# Nanobody design against a Halieaceae ArsR/SmtB regulator

The target was a metalloregulator ArsR/SmtB family transcription factor from Halieaceae.

Target sequence: MDAHQVFSVLANETRLRCLNLVLRYDEICVCELVDTLGISQPTVSKALSALKQAGILADRRDARWTYYRKNPAMPEWIGAIVSSTLRHLRHLEPYRGDSDRFVPQMAMGGGGKCAV

Starting nanobody, numbered sequentially along the chain: DVQLVESGGGSVQAGGSLRLSCAASGKTISDYVMGWFRQAPGKEREGVAAGVSRGGRTYYADSVKGRFTVSLDNAENTVYLQMNSLKPEDTALYYCAAVRIRGRILFKDSDFDYWGQGTQVTVSS

Here is the predicted structure of the unmutated complex.
Amino acid sequence: MDAHQVFSVLANETRLRCLNLVLRYDEICVCELVDTLGISQPTVSKALSALKQAGILADRRDARWTYYRKNPAMPEWIGAIVSSTLRHLRHLEPYRGDSDRFVPQMAMGGGGKCAV
Amino acid sequence: DVQLVESGGGSVQAGGSLRLSCAASGKTISDYVMGWFRQAPGKEREGVAAGVSRGGRTYYADSVKGRFTVSLDNAENTVYLQMNSLKPEDTALYYCAAVRIRGRILFKDSDFDYWGQGTQVTVSS
Repeated sequence: MDAHQVFSVLANETRLRCLNLVLRYDEICVCELVDTLGISQPTVSKALSALKQAGILADRRDARWTYYRKNPAMPEWIGAIVSSTLRHLRHLEPYRGDSDRFVPQMAMGGGGKCAV
Repeated sequence: DVQLVESGGGSVQAGGSLRLSCAASGKTISDYVMGWFRQAPGKEREGVAAGVSRGGRTYYADSVKGRFTVSLDNAENTVYLQMNSLKPEDTALYYCAAVRIRGRILFKDSDFDYWGQGTQVTVSS
């Protein structure tokens, strides 16, 4: 992926908001992002899919739930761009407020569930 | 680097109440999920209740729902477990536990990093 494609993917507020939370809190399900951002599930899912297709995020399935995390195969130069961008953004709204509002989903007795 | 000290355990008759406290030091509880676990003799340690101070979200095992209440006091850096309508099956060693806030926390002891020494609760019939 060349540089203009990377910047094109990052030039979207919803994608940056999702990316900030995923990279800050390790591994996040779609419902945690919906709850925190107050943005519809289809819009959040599209943003995550775009970040996955760009090689920035990776997903995994666990039963019926999809979780997103940093792509361990992400090229280092892309990681540097993402890191530098989010380091600045974490002090700015809406990104700071997003982090302050984040509350994890927690399941009793295993089988984690996003409340929908 | 988080130290947890439980107190408030003791013996009580069935139907009675106890309040457990867990004083935290080293870090502020506002950055953590605070949980209560219990272990009865010969049984595995099980999750009882948990909470986060941001947003006021709490979680309860089905066996204690409606009887137990978890609360967090950021100013005192303390988490509480109010236990009402106690039953003999609630007899156990009760532990306070903490883990730094992150996505996908299952309420299992393997998900929690910091543990207190436990306080005994005994409910006689």

Every binding outcome here came from scoring the interface of a predicted structure, so structures and outcomes alike were computed rather than measured.

## CDR2 and the target's C-terminal loop

Round 1 changed binder Tyr59 to Val in CDR2, and predicted affinity increased. The tyrosine had hydrogen-bonded to the backbone of target Pro104 and rested against target Met106 and Met108. Valine kept both methionine contacts and added target Ala107, while binder Arg57 took over the hydrogen bond and reached Met106. A compact nonpolar side chain apparently suited this loop, although binder Ala50 and Ile105 lost their packing against it. This design became the template, the best so far and the base for further changes.

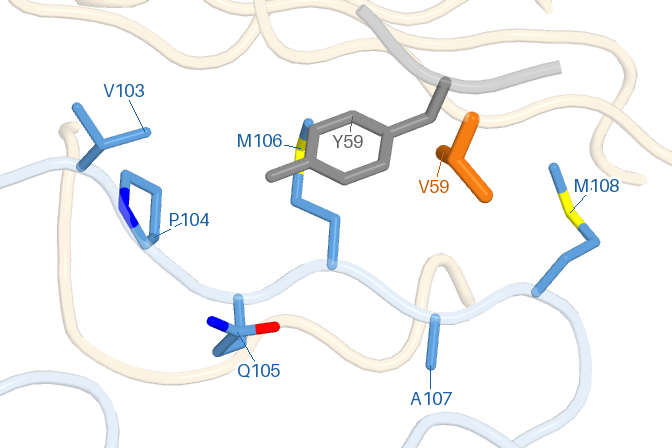
Binder Tyr59 (gray) changed to Val (orange), with target residues Val103 to Met108 in blue. Only one of the repeated predictions is pictured each time, with dashes for its possible hydrogen bonds; some don't hold up in repeat predictions, and the text doesn't count them.

## CDR3 around target Tyr25, Glu32 and Asp62

Round 2 paired binder Ile101 to Phe with Leu106 to Thr, both in CDR3, and was predicted to be severely damaging. Ile101 had nestled against target Tyr25, Phe102 and Pro104, whereas Leu106 only grazed the target from Ala107 to Gly110. The variant could not be placed reliably. The ring may have crowded a snug hydrophobic site, but neither change was tested alone, and both were dropped.

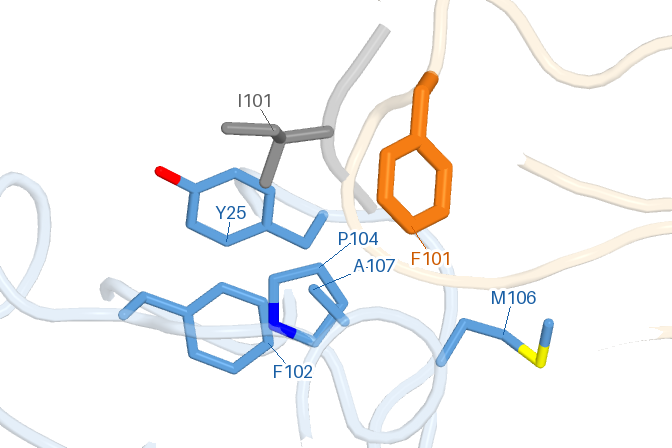
Binder Ile101 to Phe, near target Tyr25, Phe102 and Pro104.

In round 3, binder Gly103 to Ile made the nanobody far less likely to bind, by the model. This CDR3 glycine had shared a backbone hydrogen bond with target Tyr25. No dependable structure emerged for the isoleucine variant, perhaps because a branched side chain needed more room or restricted the loop's turn. The template kept glycine.

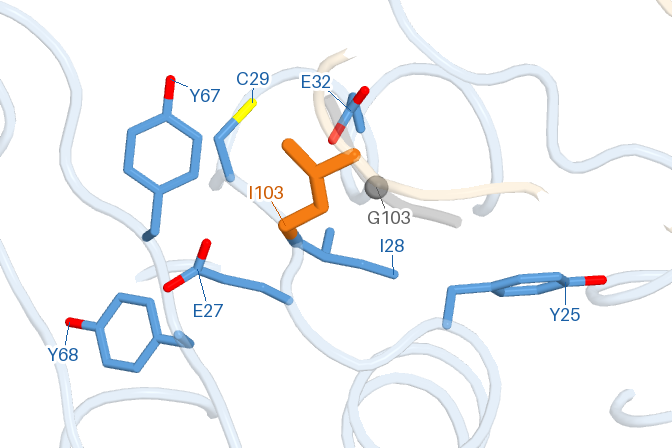
Binder Gly103 to Ile, with target Tyr25, Glu27, Glu32 and Tyr67.

Round 4 changed binder Gly103 to Ser, and predicted affinity decreased. Serine hydrogen-bonded to target Glu32, but the backbone bond to target Tyr25 disappeared, as did the packing of binder Arg102 against that ring. Even a small side chain with a polar partner seemed to displace the loop, so it was not retained.

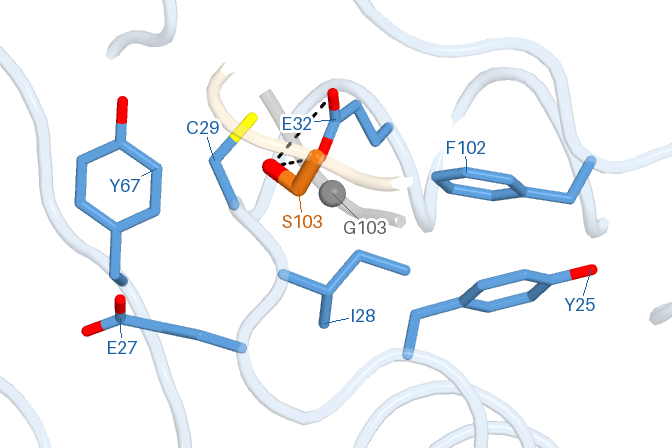
Binder Gly103 to Ser, beside target Tyr25, Glu27 and Glu32.

Round 5 combined binder Arg104 to Tyr with Leu106 to Arg, a CDR3 pair predicted to be tolerated, with binding about the same. Arg104 had formed a salt bridge with target Asp62 and leaned on target Tyr67. Tyrosine hydrogen-bonded to Asp62 and lay against target Trp65 and Tyr67, while the new Arg106 supplied a salt bridge to Asp62. Relocating the positive charge may have amounted to an even trade, and the template stood.

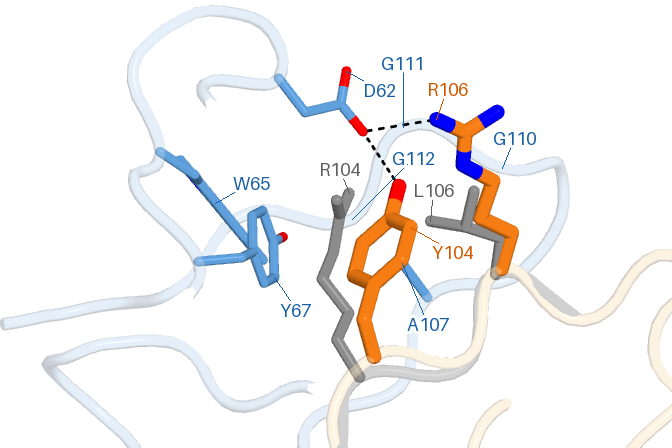
Binder Arg104 to Tyr and Leu106 to Arg, with target Asp62, Trp65 and Tyr67.

Binder Arg104 to Gly, in round 6, was predicted to boost binding. The arginine's salt bridge and packing gave way to hydrogen bonds from the glycine backbone to target Glu32 and Tyr67. Target Asp62 found new partners, touching binder Leu106 and forming a salt bridge with binder Lys108. Binder Arg102 and Gly103 let go of target Tyr25. Removing the side chain probably let CDR3 reseat, with its backbone nearer the target's polar groups. Gly104 joined Val59 in the template.

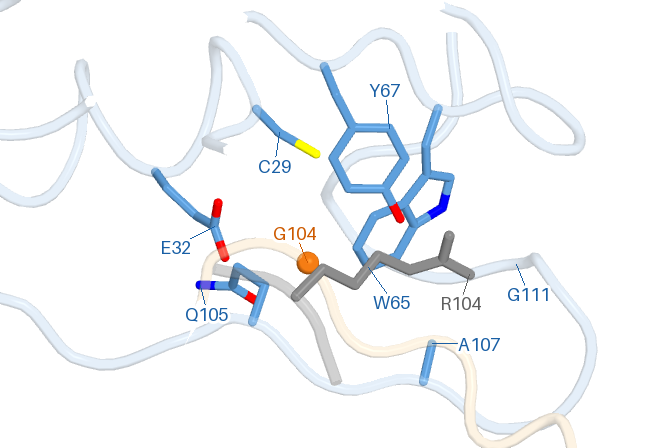
Binder Arg104 to Gly, near target Glu32, Trp65 and Tyr67.

Round 7 changed binder Arg102 to Tyr and Gly103 to Thr, and predicted affinity decreased sharply. In the template, Arg102 sat near the like charge of target Arg60, and Gly103 now paired its backbone with that of target Glu27. The variant gave no trustworthy binding mode. Any relief from repulsion was plausibly outweighed by a side chain at position 103, although the two effects could not be separated. Neither change was kept.

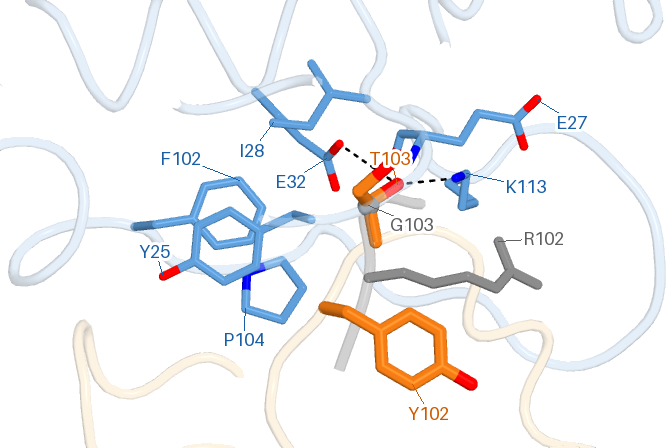
Binder Arg102 to Tyr and Gly103 to Thr, with target Tyr25, Glu27 and Glu32.

In round 8, binder Gly103 to Ala with Ile105 to Phe was predicted to diminish binding greatly. Both original residues had made backbone-to-backbone hydrogen bonds, Gly103 with target Glu27 and Ile105 with target Gln105 and Ala107. The new complex was too uncertain for its contacts to be read. Extra bulk at either position could have upset this close approach, and the pair was discarded.

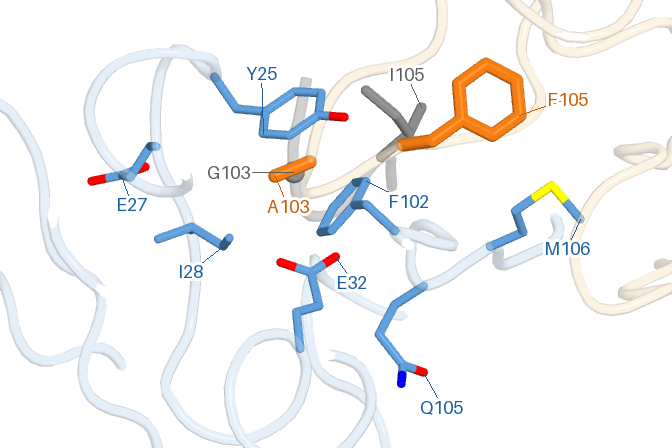
Binder Gly103 to Ala and Ile105 to Phe, near target Glu27, Gln105 and Met106.

Round 9 changed binder Lys108 to Tyr, leaving the design less likely to bind, by the model. The CDR3 lysine's salt bridge with target Asp62 was lost, and tyrosine found no consistent partner. Binder Val33 gained a contact with target Met106, which apparently did not make up for the missing charge pair. Lysine stayed.

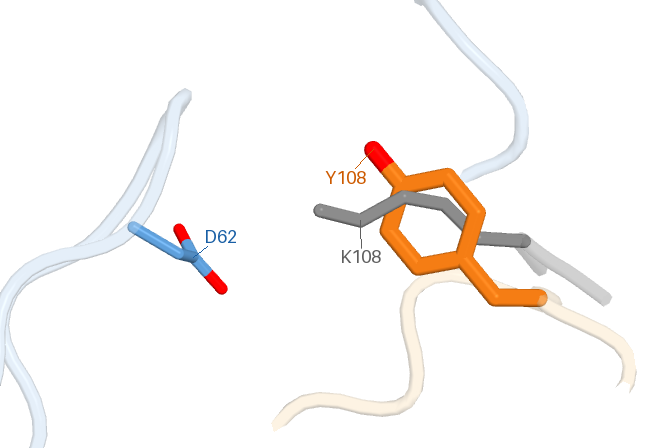
Binder Lys108 to Tyr, beside target Asp62.

## CDR2 and CDR3 around target Met106 and Met108

With binder Phe107 to Trp in round 10, predicted affinity decreased. The CDR3 phenylalanine had lain against target Met106 and Met108, whereas tryptophan contacted target Ala107 and Met108. Binder Gly103 regained its backbone bond with target Tyr25, but hydrogen bonds from binder Arg54, Gly104 and Ile105 to target Phe102, Tyr67 and Gln105, respectively, were lost. The larger ring seemed to shift the surrounding loops and was not adopted.

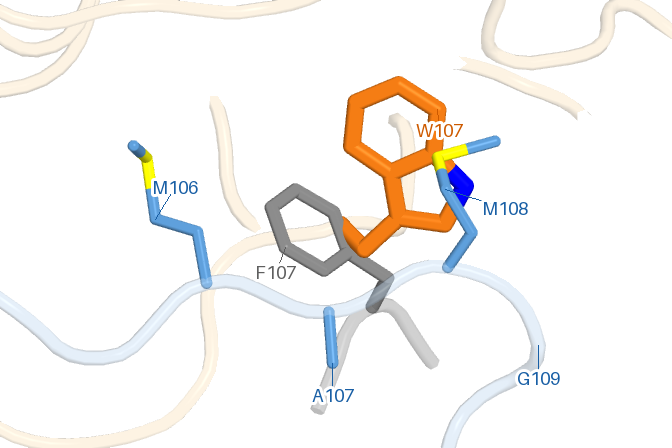
Binder Phe107 to Trp, with target Met106 to Gly109.

Round 11, binder Phe107 to Tyr, was also predicted to be damaging. Tyrosine left both target methionines and rested only on target Ala107. The bond from binder Gly103 to target Tyr25 returned again, while binder Gly104 lost target Tyr67 and binder Ile105 lost its backbone pairing with target Gln105 and Ala107. The added hydroxyl may have been too long or too polar for this spot. The template was unchanged.

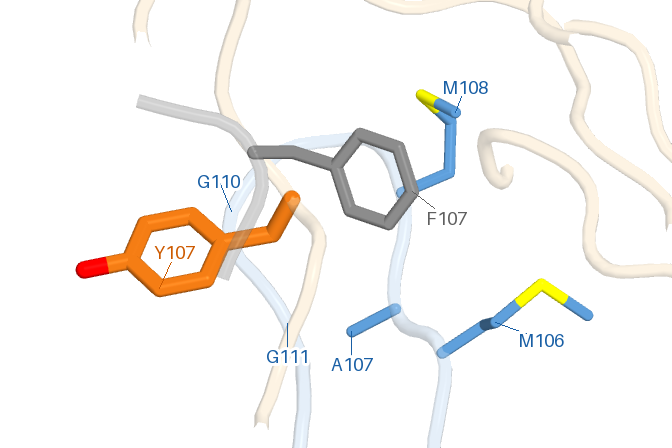
Binder Phe107 to Tyr, near target Met106, Ala107 and Met108.

Round 12 made two CDR2 changes, binder Arg57 to His and Val59 to Phe, which together were predicted to diminish binding. Histidine still touched target Val103 but lacked arginine's contact with target Met106 and its hydrogen bond to the target Pro104 backbone. Phenylalanine covered the same methionines as valine, plus target Ala107. Elsewhere, binder Arg54 lost its bond to target Phe102, and binder Leu106 and Lys108 left target Asp62. Either histidine's shorter reach or the return of a ring at position 59 could have been responsible, and neither was kept.

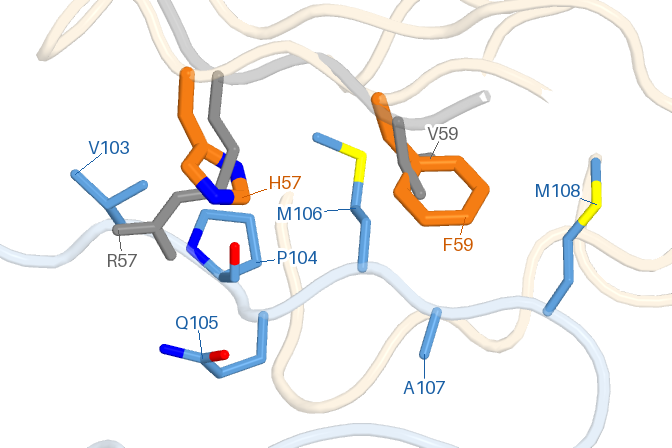
Binder Arg57 to His and Val59 to Phe, along target Val103 to Met108.

Round 13 changed binder Ile105 to Arg in CDR3, and predicted affinity decreased steeply. Isoleucine's backbone had paired with target Gln105 and Ala107, but arginine merely brushed Gln105. Binder Gly104, Leu106 and Phe107 lost target Tyr67, Asp62 and Met108, respectively, while contacts appeared with target Tyr25 and Ala107. The branched, nonpolar isoleucine may have held the backbone in a shape suited to pairing, and it remained in the template.

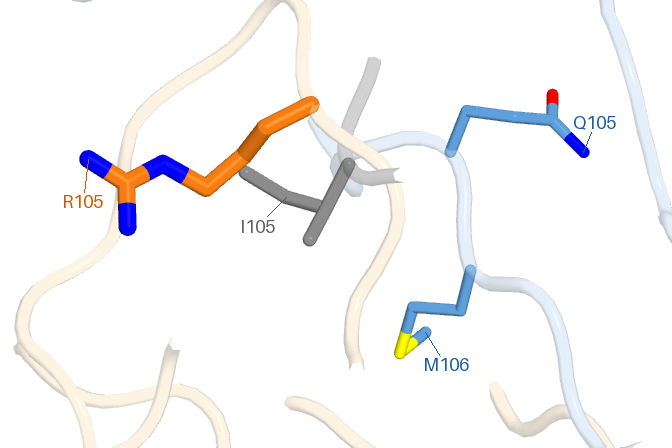
Binder Ile105 to Arg, beside target Gln105 and Met106.

In round 14, binder Gly51 to Ser in CDR2 and Phe107 to Met in CDR3 made the design more likely to bind, by the model. Position 51 only skimmed target Met106, before and after. Met107 gave up the ring's contact with that residue but stayed against target Met108, and binder Leu106 gained a backbone hydrogen bond with target Gly109. A flexible side chain may have let the two backbones settle closer, though serine could have contributed indirectly. Both changes entered the template.

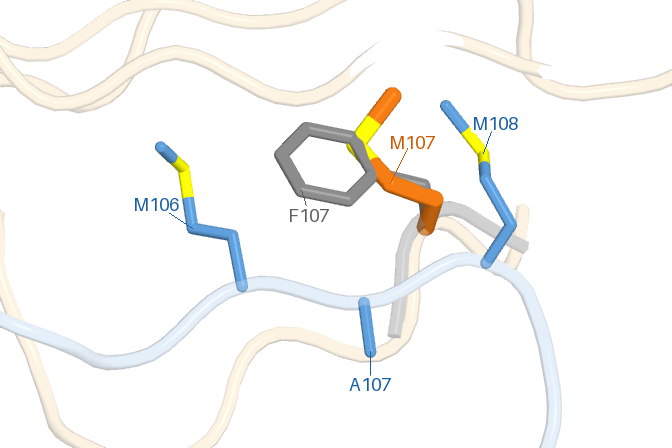
Binder Phe107 to Met, with target Met106, Ala107 and Met108.

Binder Val52 to Leu, the CDR2 change of round 15, was predicted to be damaging. Valine had rested on target Pro104, and leucine kept that contact while also reaching target Met106. The contacts did not explain the decline. The template retained valine.

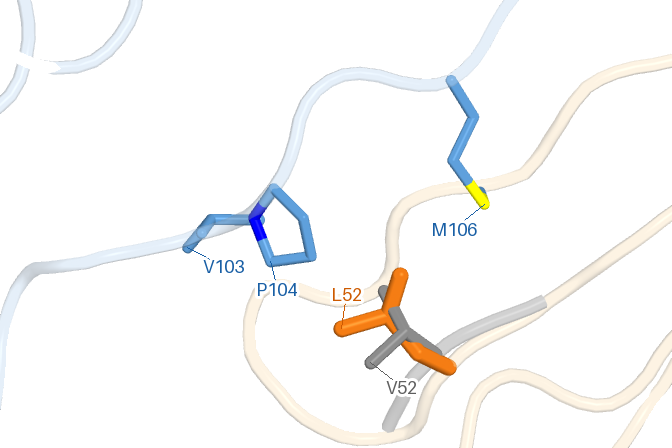
Binder Val52 to Leu, near target Val103, Pro104 and Met106.

Round 16 changed binder Ile105 to Phe and Leu106 to Met, with a large decrease in predicted affinity. Phenylalanine kept contact with target Gln105 and Met106, but the backbone bond to target Ala107 passed to binder Met107. Leu106 had touched target Asp62 and Trp65 and bonded to target Gly109, whereas its replacement lay along target Ala107 and Gly109 to Gly112. Binder Arg57, Gly104 and Lys108 lost their polar links to target Val103, Tyr67 and Asp62, respectively. Together the changes seemed to draw CDR3 away from the target's strands, and both were dropped.

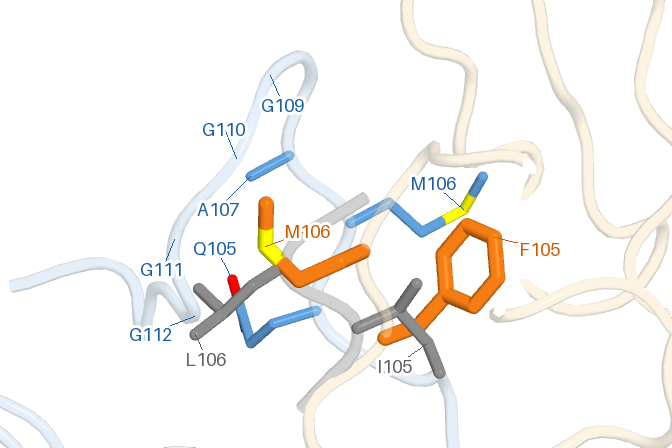
Binder Ile105 to Phe and Leu106 to Met, with target Gln105 to Ala107 and Gly109 to Gly112.

## The whole interface

The best design came from round 14 and carried Gly51 to Ser, Tyr59 to Val, Arg104 to Gly and Phe107 to Met. By the model, it was far more likely to bind than the starting nanobody, and its interface was predicted with confidence.

Final sequence: DVQLVESGGGSVQAGGSLRLSCAASGKTISDYVMGWFRQAPGKEREGVAASVSRGGRTVYADSVKGRFTVSLDNAENTVYLQMNSLKPEDTALYYCAAVRIRGGILMKDSDFDYWGQGTQVTVSS

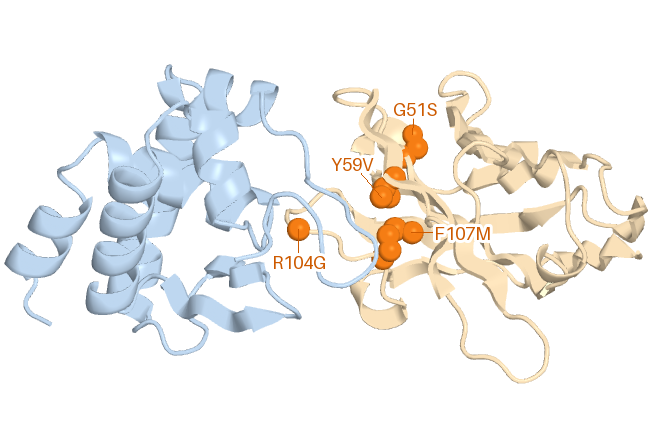
The final complex, with the target in pale blue, the binder in pale orange and side chains that differ from the start as orange spheres.

The predictions favored a binder that held the target's Phe102 to Gly109 loop with both CDR2 and CDR3. In CDR2, this meant compact valines at 52 and 59, with long Arg54 and Arg57 side chains donating hydrogen bonds to the target backbone. In CDR3, it meant nonpolar Ile101 against target Tyr25, Phe102 and Pro104, branched Ile105 pairing backbones with the loop, and flexible Met107, which was tested only alongside Ser51.

They also favored glycines at binder 103 and 104, whose backbones reached target Glu27, Glu32 and Tyr67, along with binder Leu106 against target Trp65 and a positive charge, Lys108, facing target Asp62. They disfavored every side chain tried at binder 103, arginine at 105, larger rings at 107, leucine at 52 and loss of the charge at 108. Phenylalanine at binder 101 or 105 looked risky too, though it appeared only in paired changes.